The target is the molybdopterin synthase sulfur carrier subunit from Sphingobacteriaceae.

Target sequence: MITLEFFAGLKDYFPAVMSLEEIPNDIGSLRRYLRGQKPLASALLEQCRFAVDDTFIDEDYRPHHGDIVLVIPPSSGG

Starting nanobody, numbered sequentially along the chain: DVQLVESGGGLVQPGGSLRLSCAASESIFSGKRMAWYRQGPGEQRELVAVIFRSGRAVYADSVKGRFTISRDNAKNMVYLLMSNLRPEDTAVYYCNRNFLGPWGQGTQVTVSS

Here is the predicted structure of the unmutated complex.
Amino acid sequence: MITLEFFAGLKDYFPAVMSLEEIPNDIGSLRRYLRGQKPLASALLEQCRFAVDDTFIDEDYRPHHGDIVLVIPPSSGG
Amino acid sequence: DVQLVESGGGLVQPGGSLRLSCAASESIFSGKRMAWYRQGPGEQRELVAVIFRSGRAVYADSVKGRFTISRDNAKNMVYLLMSNLRPEDTAVYYCNRNFLGPWGQGTQVTVSS
Repeated sequence: MITLEFFAGLKDYFPAVMSLEEIPNDIGSLRRYLRGQKPLASALLEQCRFAVDDTFIDEDYRPHHGDIVLVIPPSSGG
Repeated sequence: DVQLVESGGGLVQPGGSLRLSCAASESIFSGKRMAWYRQGPGEQRELVAVIFRSGRAVYADSVKGRFTISRDNAKNMVYLLMSNLRPEDTAVYYCNRNFLGPWGQGTQVTVSS
């Protein structure tokens, strides 16, 4: 129901693209879900930013059907 | 039906520069973020740079400081200026708005001494 796209720096933990059939309530829930799926990536995921379309989104953004969510790891040194 | 055309690739020595171009149809380009992806030999396609409609750019750490993505909204063009190229940058480079396709043929960049 939504699609996640991961930057190259995250592909060691997640595929480059994956689908979630169940839409998370908000981005905070999505982050927690991803941490549960790959606990070794937890520190990295805490620092990730998310974007939909042309907009960076915060923890309270509520995804809807058809969203393509870009998962952006922190830059080096950050 | 072909809505993405990448060009500007070539053979270059380490430390060299190339400028890639992407012509996209208005239906793909207008009002959307655009991105450059690359696929090295035997590897999966990976996202290396994104440019939002506003012109704000985000880069993978492996290319940050060496690559510059830009766009010309009036011409539906996306560019990737690559400098200080390294052998690990060797790949076919593709532009798109996301991973879901459709894909162009890409443009080959080969960095060898």

The structures and binding effects described here may be plausible, but all are computed and none is measured.

The first mutant swaps the nanobody's Phe52 to Arg in CDR2 and Leu100 to Arg in CDR3, a pair predicted to be strongly deleterious. In the starting design, Phe52 rests against the target's Asp54 and Phe56, and Leu100 against its Ile68. The mutant has no reliable pose. Putting charges where hydrophobic side chains met the target is a likely cause, though either swap could be responsible. The starting design remains the incumbent.

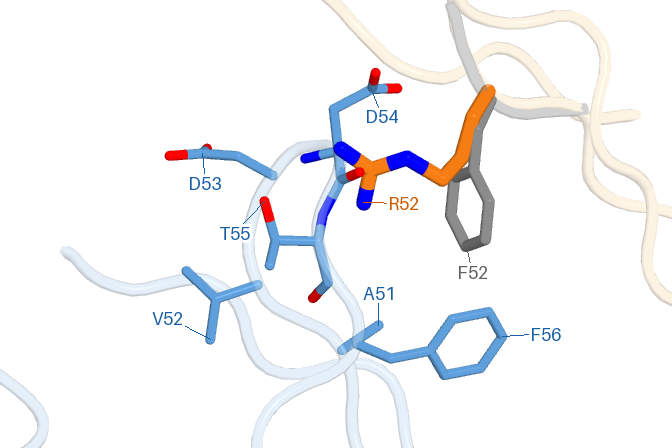
Phe52 to Arg, overlaid on the earlier pose near target Asp54 and Phe56, with the old side chain gray, the new one orange and target residues blue. Here and below, any dashes link polar atoms that lie close in one sampled model; only those that persist from model to model count as bonds in the text.

Changing Phe52 to Leu and its neighbor Arg53 to Ser is predicted to be neutral. Leucine reaches the same target residues as the ring did, Asp54 and Phe56. Ser53 keeps the backbone hydrogen bond to Asp54 and adds one through its side chain. Small contacts appear elsewhere too, but they bring no clear advantage, and the incumbent stays.

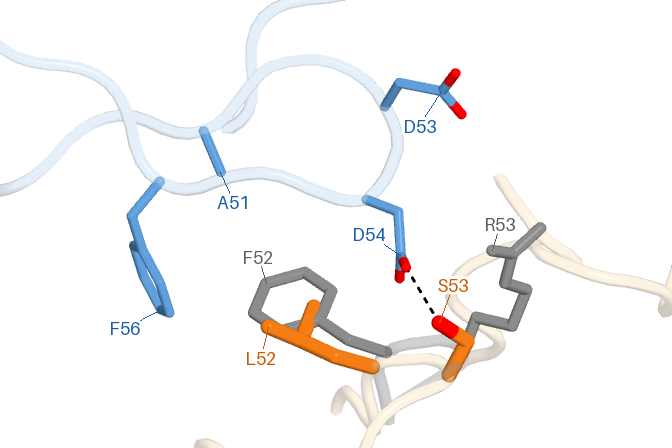
Phe52 to Leu and Arg53 to Ser, with target Asp53, Asp54 and Phe56.

When Phe52 to Leu comes with Tyr59 to Asn, also in CDR2, the prediction is deleterious. Tyr59 only grazes the target's Phe7, yet the mutant fails to settle into a convincing pose. Since Leu52 was tolerated beside Ser53, suspicion falls on Asn59, although Ser53 may have been compensating. Neither swap is kept.

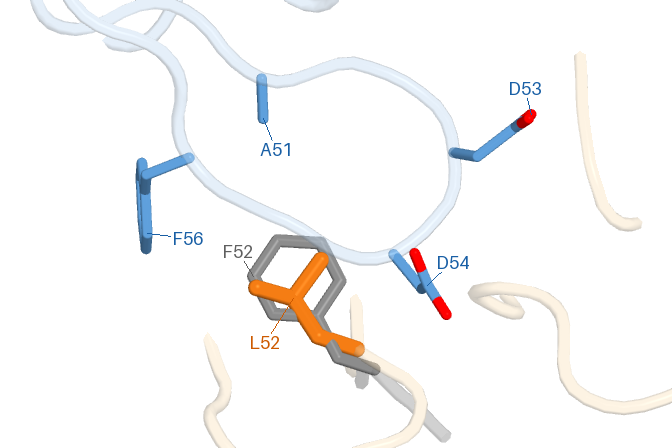
Phe52 to Leu, beside target Ala51, Asp54 and Phe56.

Arg56 to Asp in CDR2, together with Leu100 to His, comes out neutral in the prediction. The binder's Arg56 lies on the target's Phe56 but sits uncomfortably close to another positive charge, the target's Arg49. Aspartate removes that repulsion without finding a steady partner, while His100 only brushes the target's Thr3 and Ile68. Relief of the charge clash may offset the lost packing. The incumbent is unchanged.

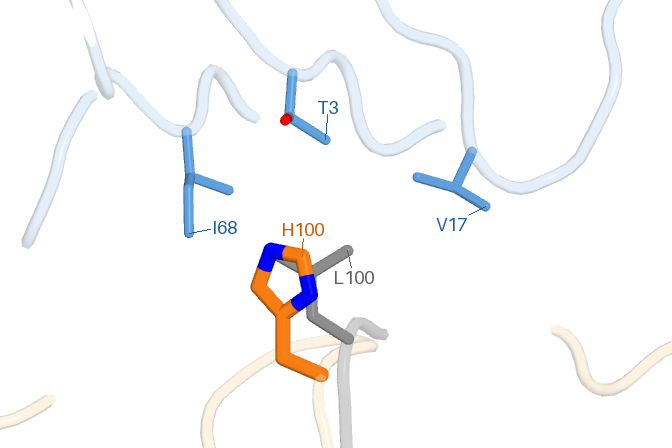
Leu100 to His, with target Thr3, Val17 and Ile68.

The next mutant combines Arg56 to Glu with Val58 to Tyr in CDR2, and is predicted to be beneficial. Glutamate, one methylene longer than aspartate, forms a salt bridge with the target's Arg49. Where Val58 touched only the target's Phe7, tyrosine spreads across Phe7, Phe56 and Ile72 and also hydrogen-bonds to Arg49. The binder's Phe52 picks up target Ala51 and Ile72, while framework residues Glu46 and Leu47 lose their contacts with target Ala8. Both swaps make chemical sense and their shares cannot be separated. This becomes the incumbent.

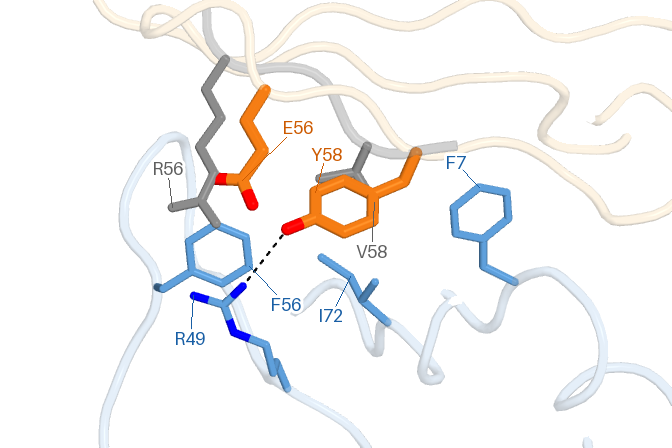
Val58 to Tyr and Arg56 to Glu, with target Phe7, Arg49, Phe56 and Ile72.

On its own, Phe99 to Lys in CDR3 is predicted to be deleterious. Phe99 lies against the target's Glu5 and Val17 and makes a backbone hydrogen bond to Glu5. One might expect lysine to pair with that glutamate, but no dependable pose emerges. Perhaps a long, charged side chain is costly to accommodate on this strand. The swap is dropped.

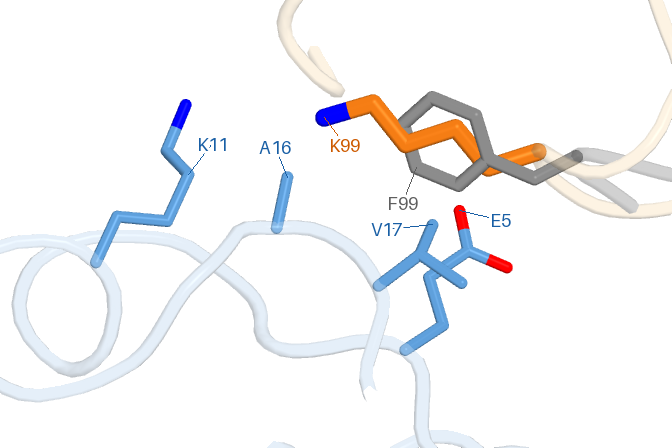
Phe99 to Lys, near target Glu5, Ala16 and Val17.

For Arg33 to His in CDR1, the predicted effect is severely deleterious. The arginine forms a salt bridge with the target's Glu5, hydrogen-bonds to the backbone of its Asp53, and packs on Asp53 and Leu70. Histidine is shorter and mostly uncharged, so it probably cannot tie these sites together, and the complex is no longer well defined. Arg33 stays.

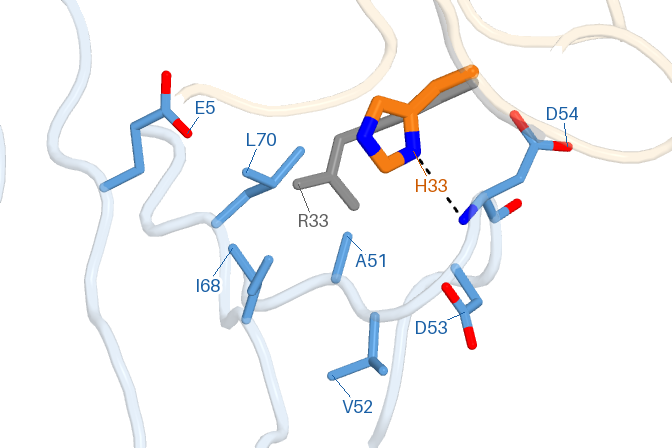
Arg33 to His, among target Glu5, Asp53 and Leu70.

One position earlier, Lys32 to His is predicted to be beneficial. The lysine's salt bridge with the target's Asp53 gives way to a hydrogen bond and packing against that same residue. An exposed salt bridge on a flexible side chain is often worth little, and the more rigid imidazole may fit this loop better. His32 joins the incumbent.

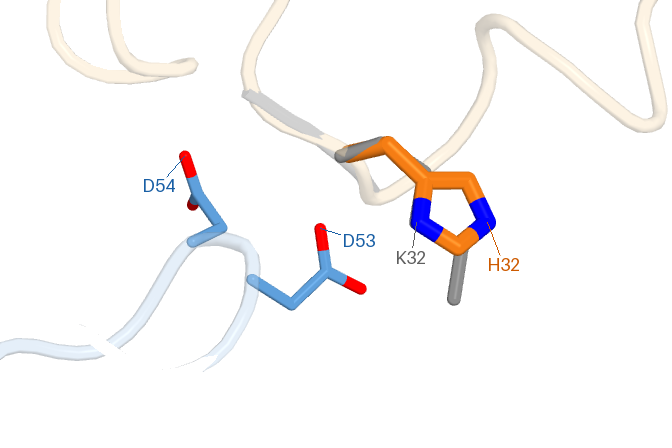
Lys32 to His, beside target Asp53 and Asp54.

Pairing Arg33 to His with Tyr58 to Leu gives a strongly deleterious prediction. This time there is a pose to inspect. His33 contacts the target's Asp53 and Asp54, but the bridge to Glu5 and the packing on Leu70 are gone. Leu58 holds only target Ile72, giving up Phe7, Phe56 and the hydrogen bond to Arg49, and the binder's Phe52 slips off Ile72. His33 was damaging alone, so the cost of Leu58 is uncertain. Both are discarded.

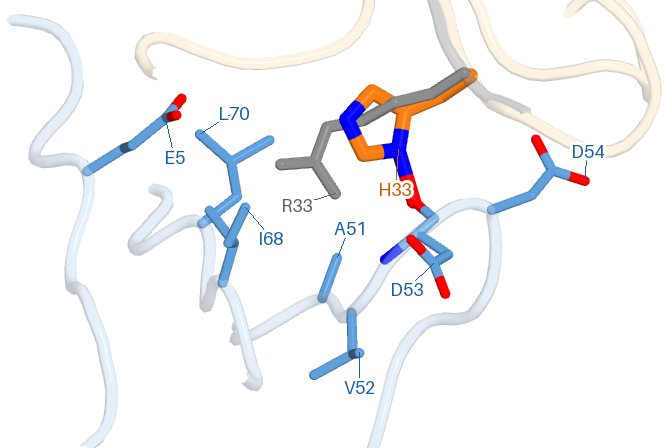
Arg33 to His, with target Glu5, Asp53, Asp54 and Leu70.

Phe52 to Leu with Tyr58 to Thr is predicted to be highly deleterious. In the incumbent, these two rings share the hydrophobic patch around the target's Phe56 and Ile72. Shrinking both presumably leaves it poorly covered, and threonine is probably too short to reach the target's Arg49. No credible pose is found, and the incumbent stands.

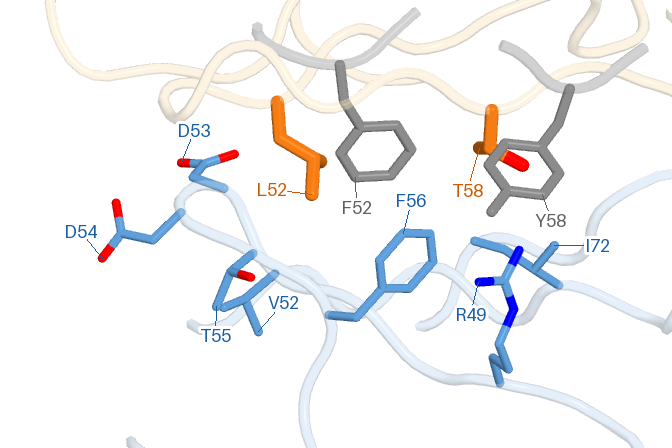
Phe52 to Leu and Tyr58 to Thr, with target Arg49, Phe56 and Ile72.

A mutant carrying Tyr59 to Phe and Phe99 to Ala is predicted to be beneficial. Position 59, which had only skimmed the target's Phe7, now engages the target's C-terminal tail, with a backbone-to-backbone hydrogen bond to Ser76 and packing on Gly78. The contacts do not show why removing a hydroxyl should do this. Ala99 gives up target Val17 but keeps the backbone hydrogen bond and packing with Glu5, and the binder's Leu100 gains target Thr3. So position 99 can evidently do without a ring, although neither swap can be credited alone. Both go into the new incumbent.

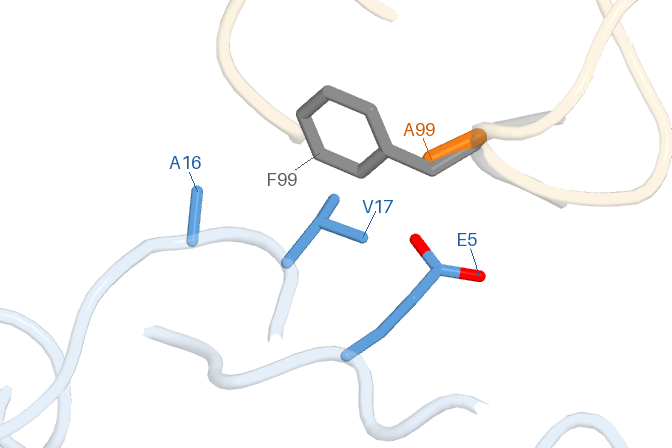
Phe99 to Ala, near target Glu5, Ala16 and Val17.

Arg33 to Ser is predicted to be deleterious by a wide margin. Serine has neither the charge to pair with the target's Glu5 nor the length to span Asp53 and Leu70, which probably explains why the mutant cannot be placed with confidence. The arginine is retained.

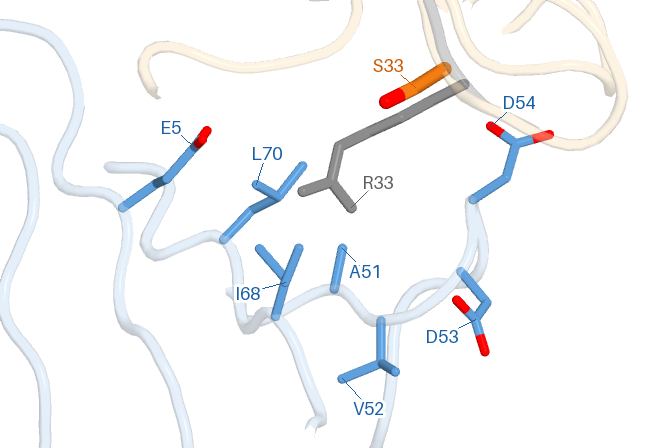
Arg33 to Ser, with target Glu5, Asp53 and Leu70.

Reverting His32 to Lys is deleterious in the prediction. Lysine restores the salt bridge with the target's Asp53 and even packs against it, so the contacts alone do not account for the loss. Still, the result agrees with the earlier swap in the opposite direction, and His32 stays.

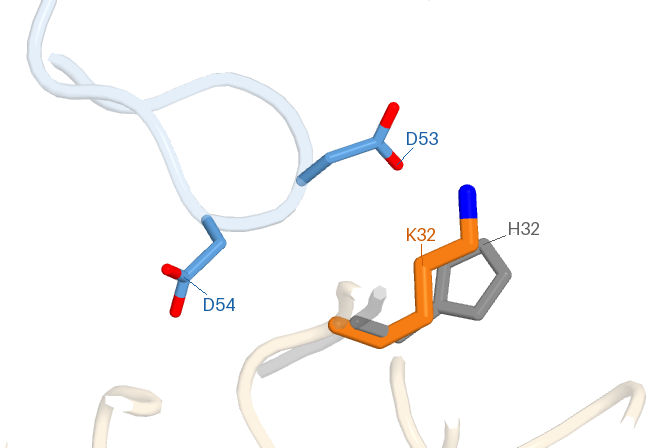
His32 to Lys, beside target Asp53 and Asp54.

With Phe52 to Ile and Phe59 to Tyr, the predicted effect is sharply deleterious. No trustworthy pose remains. A beta-branched isoleucine may be unable to follow the flat ring across the target's Ala51, Asp54, Phe56 and Ile72. Restoring Tyr59 could also disturb the contact with the tail, but earlier incumbents docked with that tyrosine, so Ile52 is the likelier cause. Neither is adopted.

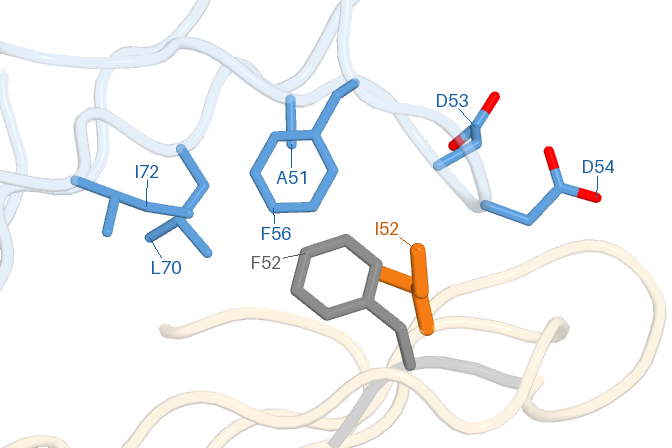
Phe52 to Ile, with target Ala51, Asp54, Phe56 and Ile72.

Phe52 to Trp, accompanied by Ala57 to Gly in CDR2, is predicted to be strongly deleterious. Tryptophan keeps all the phenylalanine's partners and adds the target's Leu70, while Gly57 loses a faint contact with target Gly77 and Gly78. The framework regains target Ala8, but the binder's His32 leaves Asp53 and its Glu56 loses the bridge to Arg49. The larger ring may shift the whole nanobody, or glycine may loosen the loop. The incumbent is kept.

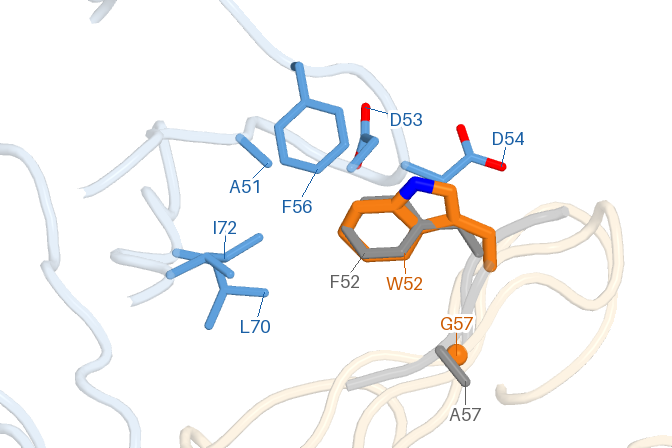
Phe52 to Trp and Ala57 to Gly, with target Phe56, Leu70 and Ile72.

Swapping Arg33 to Glu is predicted to be heavily deleterious. It replaces the partner of the target's Glu5 with a like charge, close to the target's Asp53 as well. Repulsion is the natural explanation for the absence of a reliable pose, and the swap is rejected.

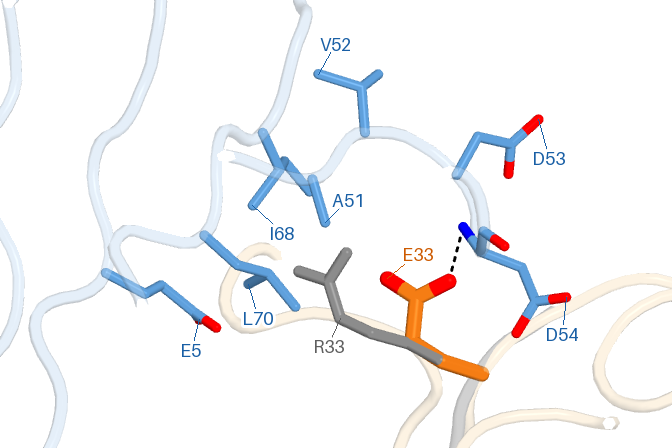
Arg33 to Glu, among target Glu5, Asp53 and Asp54.

The best design overall therefore carries Lys32 to His, Arg56 to Glu, Val58 to Tyr, Tyr59 to Phe and Phe99 to Ala. It is predicted to be far better than the start, with moderate confidence in the modelled interface.

Final sequence: DVQLVESGGGLVQPGGSLRLSCAASESIFSGHRMAWYRQGPGEQRELVAVIFRSGEAYFADSVKGRFTISRDNAKNMVYLLMSNLRPEDTAVYYCNRNALGPWGQGTQVTVSS

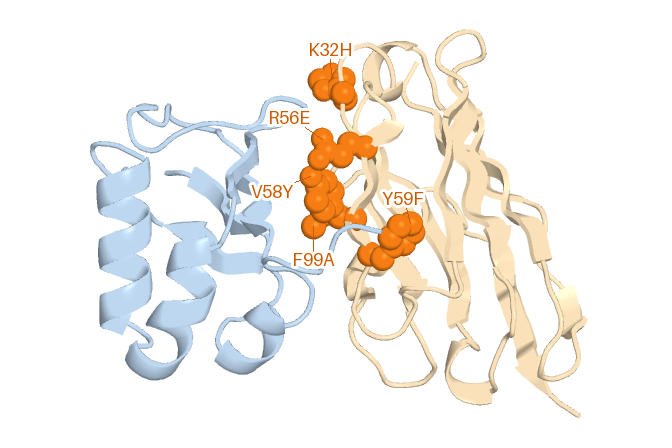
The final complex, with the target pale blue, the binder pale orange and the side chains that differ from the start as orange spheres.

For this target, the predictions favor a long, positive arginine at binder position 33, linking the target's Glu5 and Asp53 over Leu70; His, Ser and Glu all fare badly there. Next door at 32, histidine is preferred to lysine against Asp53. The target's hydrophobic patch of Phe7, Phe56, Leu70 and Ile72 is best covered by Phe52 and Tyr58, supported by Leu47 and Val50. Leu52 is tolerated in only one pairing, and the mutants with Arg, Ile or Trp there lose heavily, though always alongside another swap. The target's Arg49 appears to suit an acid long enough to reach it, Glu56, together with the hydroxyl of Tyr58.

At the edges, the favored design has Phe59 against the target's tail, a small Ala99 that preserves the backbone bond to Glu5, and a hydrophobic Leu100 on Thr3 and Ile68. The predictions argue against lysine at 99, against shrinking both CDR2 rings at positions 52 and 58, and against extra packing that comes at the expense of the polar contacts with Asp53 and Arg49.